Varying an antibody against a Myxococcota carrier domain-containing protein

Our target was a carrier domain-containing protein from Myxococcota, possibly just one domain of it: MDMARSRSELLATFRRTATEVAEKDFNNVAETMSISELGIDSLGMLEIIGSLERELKIQIPDESLAGIQTVKDLLNAVESRQGA

We started from this antibody Fv, with its heavy and light chains each numbered sequentially: VH: QVQLVQSGAEVKKPGASVKVSCKGSGYTGSRDIFHWVRQAPGQRLEWIGEIDILFGMKKYNQKFKGRVTLTVDISASTAYMELSSLRSEDTAVYYCARVQLVPYRPATMDIWGQGTLVTVSS VL: DVVMTQSPLSLPVTPGEPASISCRSSQSLRSSRGYNYLNWYLQKPGQSPQLLIYGVSDRASGVPDRFSGSGSGTDFTLKISRVEAEDVGVYYCMQYNHESTTFGQGTKVEIK

Modelled complex:
């Protein structure tokens, strides 16, 4: 079992999870895209984060999520927890 | 534990604005979502909108869009709802409610404030 | 918007009798993961609403097991196996989705 994911694997996981939660196609979302422009509500974003935590077997501290503005920022936070 | 304490009752004239506060009295995690719900006399509960603490994202009932503003002061653990251009039909008890997320489960409004009566009369 | 319709709107009961409340939505509440976004609340006289059931069938903390929820899609039911005097009040179903949150009209349960 691989506990760490490459950056491309993390983006693919985000795309799949967001598509499932929001019931919208996010398969081509770019890292530069703003969280606020995804068209996902607060509940959906928190469900995506929870799914990422469970699938990747990590816990992302709330302070690491504060101030996140883009998909890139979220993936940076996820990636930093894989190295903890 | 977590408790929500709302500001006191208000009497307003038509055309005015009201700002209701909702303060948490315990630890409030940054993943909370605050909802605002009102209940006019003899009427059902009516959802006004929501705001999350983590991202500051907002969602409004279309009925109130353009008249309602939701904000959060994280350092004070306080959510605010401001309703402008008040009319007599806005007379209601206004509630705040907290949603705590459980993974893979629908959101639950499990903690409610005591309610704030807003009366709009000439 | 999703319209939530409850029946009956008034439900007089004798203590110890069962009670059943129906809630129907104008569109399916099933999510992409198969979860139904449907909760039940009780508003006792003079009080704020309190959560009873979430996710169709899960009881909130401290809620007695005489309360149960069931249903899927557009049709949902709250059952009280044996009504007690403390159960009087107005029961609301609530749906939420990514667009909005809406409540049913309420069902007033009272002792006859």

All the structures and binding outcomes here were computed, and none was checked by experiment.

The first round evaluated heavy R31H, and the result was a far looser predicted binder than the start, which remained our incumbent. The arginine had formed salt bridges with target E53 and D62, hydrogen-bonded to the I60 backbone and rested against L46. The variant could not be placed reliably, but histidine, shorter and mostly uncharged, was presumably unable to span that acidic site.

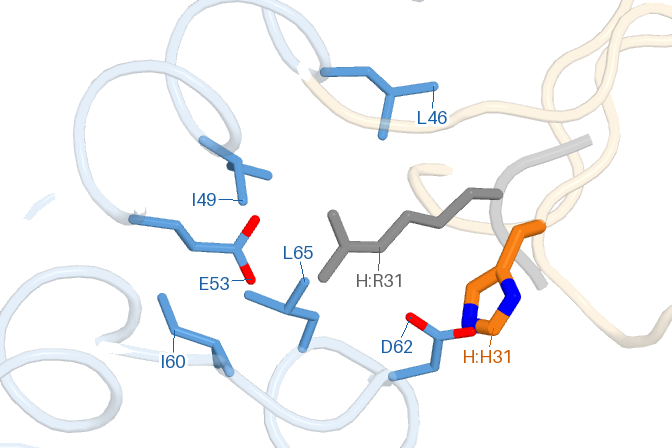
Heavy R31H is laid onto the earlier pose, with the old side chain gray, the new one orange and target residues, including E53, I60 and D62, blue. Dashes in these pictures mark polar contacts in a single prediction; the description keeps to bonds found in a majority of the models.

When round two introduced heavy I33Q+P103W, predicted binding weakened, and we kept the incumbent. Isoleucine had sat against target S42, L43 and L46, whereas glutamine offered only a hydrogen bond to S42. The tryptophan reached target G50 and R54, where proline had made no lasting contact. Losing nonpolar packing may have outweighed that gain, though the changes were not separated.

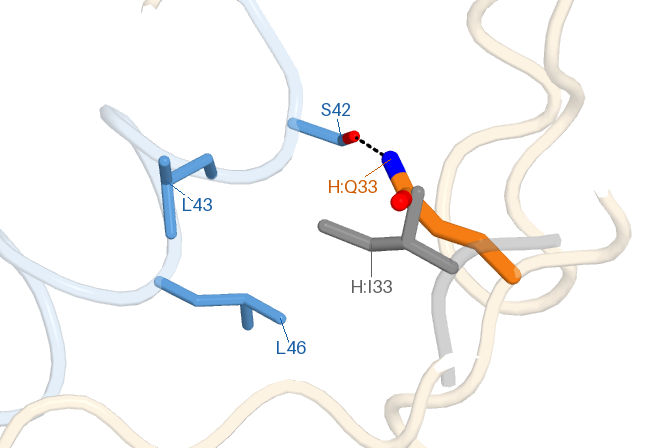
Heavy I33Q is shown beside target S42, L43 and L46.

With heavy S30M in round three, the modeled hold on the target tightened, and this became the incumbent. Serine, in CDR-H1, had touched target D62 and hydrogen-bonded to it. Methionine also lay against D62, hydrogen-bonding through its backbone. Its longer side chain may have buried more surface, but the contacts were too similar to say.

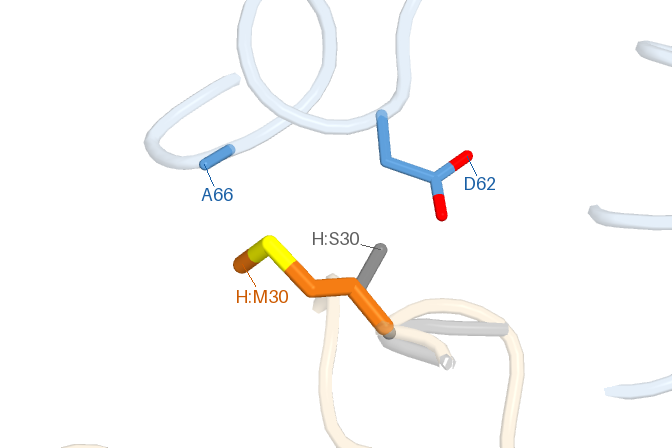
Heavy S30M is shown with target D62 and A66.

Against that incumbent, round four's heavy L101V + light S31R likely won on predicted binding, and both changes were carried forward. Valine, in CDR-H3, met target L43 and L46 just as leucine had, and light residue 31 only grazed target E23 either way. Elsewhere, light Y37 came against target L43. Perhaps the smaller valine let the surfaces settle together, but this round alone could not assign credit.

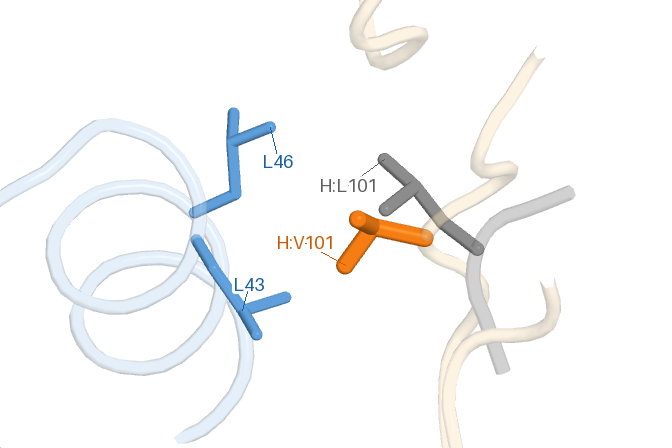
Heavy L101V appears next to target L43 and L46.

In round five, heavy Y27E+L54E+K59F appeared to compromise computed binding severely, and was dropped. Heavy L54 had leaned on target L65, heavy K59 had paired with target D41, and heavy Y27 had no regular partner. No dependable structure emerged. Putting a charge beside a leucine and removing a salt bridge were both plausible costs.

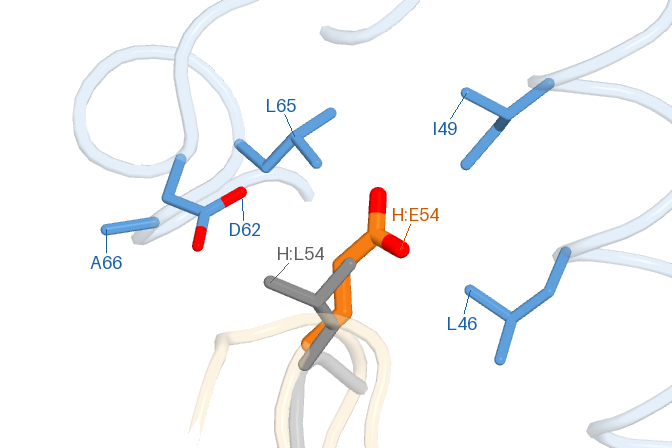
Heavy L54E is shown near target I49, D62 and L65.

Round six brought heavy R31D+M57V + light R33S: predicted binding went far down, and the incumbent stood. Again the binder's placement was uncertain, so we had only the old contacts to reason from. Aspartate put a negative charge where arginine had engaged target E53 and D62, which probably caused repulsion. The other changes replaced a methionine lying on target S42 and M45 and an arginine paired with target E20.

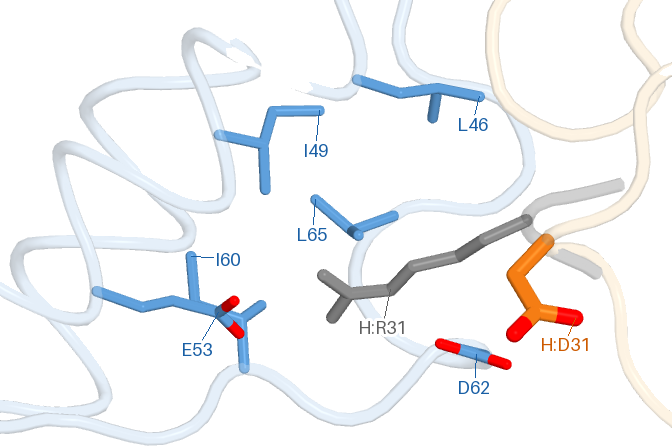
Heavy R31D is laid onto the earlier pose, near target E53, I60 and D62.

Round seven evaluated light R31S, and the resulting binder was predicted to be about as tight as the incumbent, which we retained. Either side chain merely brushed target E23. Light Y37 lost its contacts with target L43 and E47, while light H98 and heavy M57 gained hydrogen bonds to target D41 and S42, respectively. Since this undid half of round four at no apparent cost, that earlier gain probably belonged to heavy L101V.

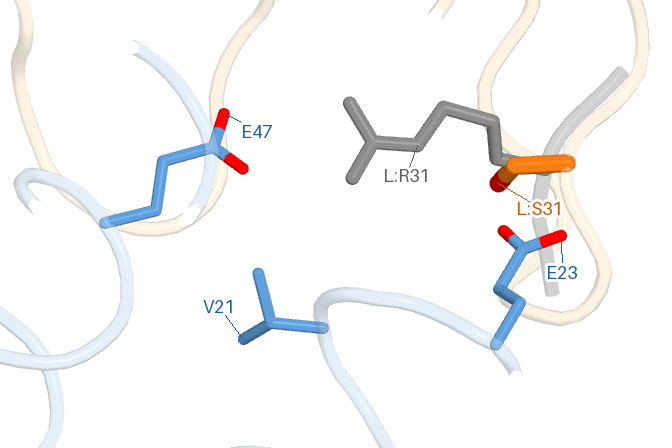
Light R31S appears with target V21, E23 and E47.

When heavy R31K+V101I+Y104H went in for round eight, modeled binding weakened, and none was kept. Lysine preserved the contact with target L46 and the salt bridge to E53, but lost D62 and the I60 backbone. Isoleucine gave up target L43, and histidine lost tyrosine's contact with target R54. Lysine's single amino group seemed a partial substitute for arginine's broad, branched tip, although any of these losses could have mattered.

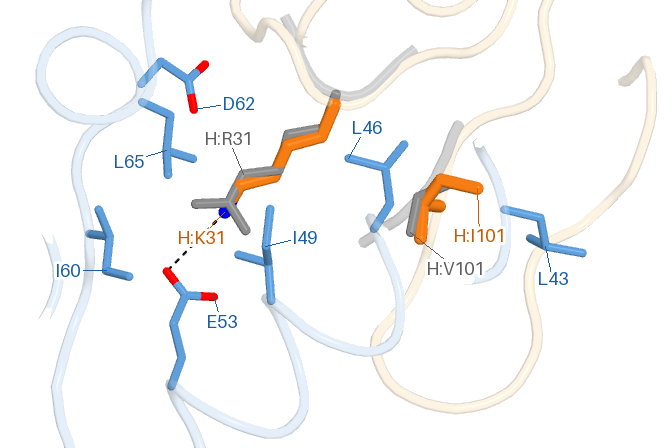
Heavy R31K and V101I are shown among target L43, L46, E53 and D62.

With heavy I33V+M57Q + light R33N in round nine, the predicted hold loosened greatly, so the incumbent stayed. Valine, just a carbon smaller, still touched target S42 but no longer L43 or L46. Glutamine traded methionine's packing on target S42 and M45 for a hydrogen bond to the I40 backbone. Asparagine lost the salt bridge to target E20, while also removing a positive charge near R54. Together, the changes seemed to sacrifice more than they repaid.

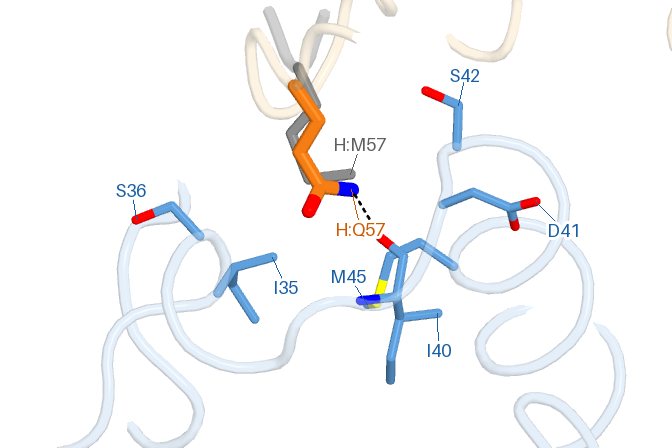
Heavy M57Q is shown beside target I40, S42 and M45.

Against the incumbent, round ten's heavy I33M + light R33N likely lost on predicted binding, and was set aside. Methionine covered target S42, L43 and L46 as isoleucine had, though light Y37 slipped off L43. Asparagine again gave up target E20. Keeping the leucines covered might explain the milder loss than in round nine, but so might keeping heavy M57.

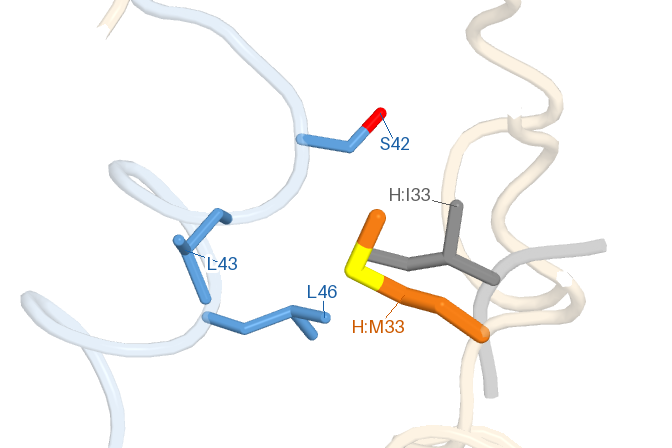
Heavy I33M appears with target S42, L43 and L46.

In round eleven, heavy E50G+D52H+V101K appeared to compromise modeled binding badly, and the incumbent remained. Lysine made a salt bridge with target E47 but left L43. Histidine lay against target S42 and L46 without aspartate's hydrogen bond to S42, and glycine removed only a glancing contact there. Heavy I33, heavy M57 and light Y37 also lost some packing. New charge pairing apparently could not make up for the disturbance around target S42 and L43.

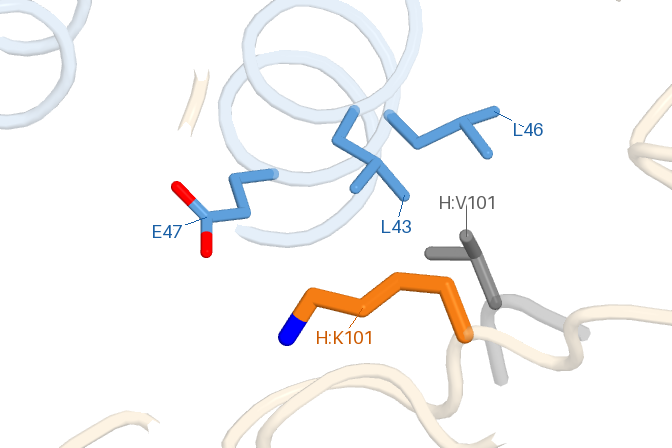
Heavy V101K is shown near target L43, L46 and E47.

Round twelve brought heavy P106R + light R31S+H98R: predicted binding went up, and all three entered the incumbent. In CDR-L3, histidine had only skimmed target D41. Its arginine replacement hydrogen-bonded to the backbone of target V21 and A22, lay along A22 and E23, and formed a salt bridge with E23. Heavy R106 just reached target L43, where proline had no stable contact, and light residue 31 stayed marginal. Light R98 looked the likeliest contributor, since arginine suits both backbone carbonyls and acids, but it was not tested alone.

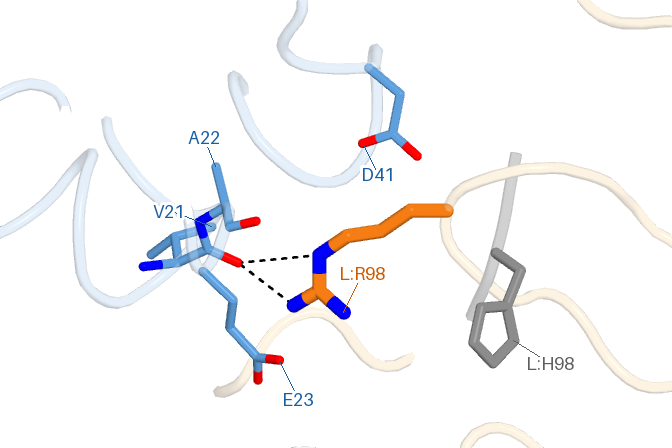
Light H98R is shown with target V21, A22, E23 and D41.

Round thirteen evaluated heavy R31W, and the result was a far looser predicted binder than the incumbent, which we kept. Tryptophan found nonpolar company in target M45, L46, I49 and L65, but forfeited the polar bonds to E53, D62 and I60. The binder shifted, and heavy M30 lost its backbone hydrogen bond to target D62. Hydrophobic bulk seemed no replacement for arginine's network.

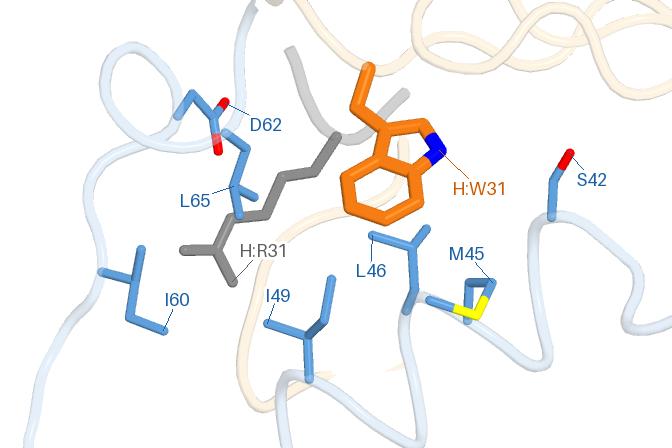
Heavy R31W appears among target M45, L46, I49, D62 and L65.

When round fourteen introduced heavy I33V + light R98H, computed binding weakened, and neither was adopted. Valine again fell short of target L43 and L46. Histidine surrendered arginine's bonds to target V21, A22 and E23, leaving faint contact with A22 and D41. Either loss could have accounted for the result.

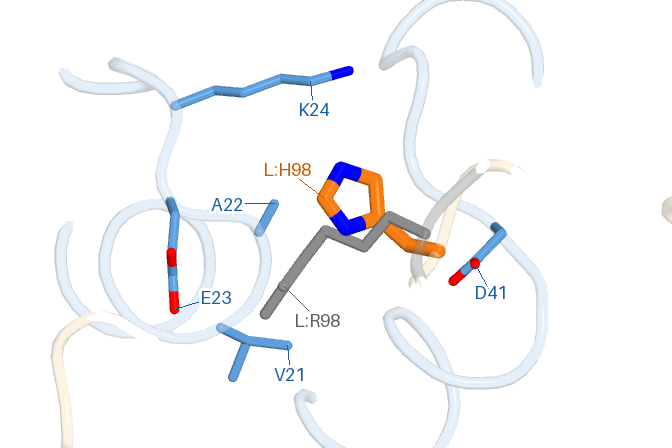
Light R98H is shown beside target V21, A22, E23 and D41.

With heavy Y104D in round fifteen, the predicted hold was essentially unchanged, and the incumbent stayed. Both residues hydrogen-bonded to target E47 through their own backbone, which probably explained the tolerance, even with aspartate's negative charge close to that glutamate.

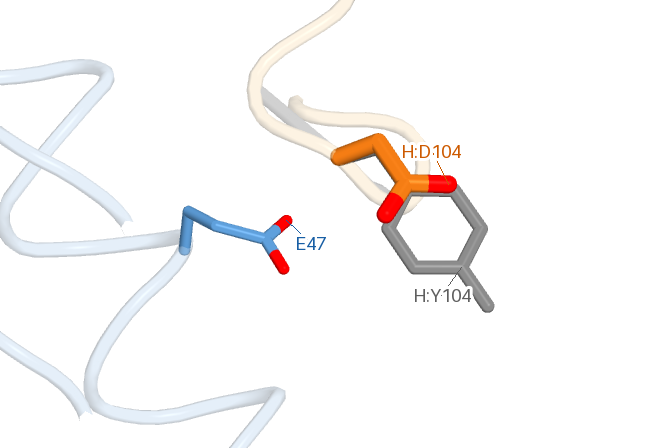
Heavy Y104D appears next to target E47.

The best design overall came from round twelve. It carried heavy S30M+L101V+P106R + light H98R, had a confidently modeled interface, and was predicted to bind far better than the start: VH: QVQLVQSGAEVKKPGASVKVSCKGSGYTGMRDIFHWVRQAPGQRLEWIGEIDILFGMKKYNQKFKGRVTLTVDISASTAYMELSSLRSEDTAVYYCARVQVVPYRRATMDIWGQGTLVTVSS VL: DVVMTQSPLSLPVTPGEPASISCRSSQSLRSSRGYNYLNWYLQKPGQSPQLLIYGVSDRASGVPDRFSGSGSGTDFTLKISRVEAEDVGVYYCMQYNRESTTFGQGTKVEIK

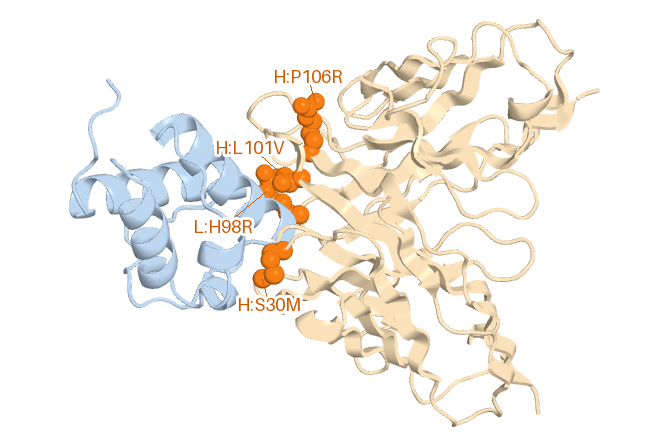
The final complex has the target in pale blue and the binder in pale orange, with side chains that differ from the start as orange spheres.

So what did this target want from a binder? Most clearly, the predictions favored arginine at heavy 31, linking target E53, D62 and the I60 backbone. Histidine and tryptophan each did far worse there, and combinations containing lysine or aspartate also lost. Next door, at heavy 30, methionine was preferred to serine.

Over target L43 and L46, the predictions favored nonpolar side chains of a particular size, isoleucine at heavy 33 and valine at heavy 101, though that evidence came mostly from combined changes. The best design also kept heavy L54, F55 and M57 against the target's hydrophobic surface around L65, I49 and M45, and heavy D52 hydrogen-bonded to target S42. Positive side chains met the target's other acids, with light R98 on target E23 and heavy K59 and R105 on target D41. Light 31 and heavy 104 tolerated the single changes tried.

What the predictions discouraged was replacing heavy R31, shortening heavy I33, or trading hydrophobic packing for an isolated hydrogen bond or salt bridge.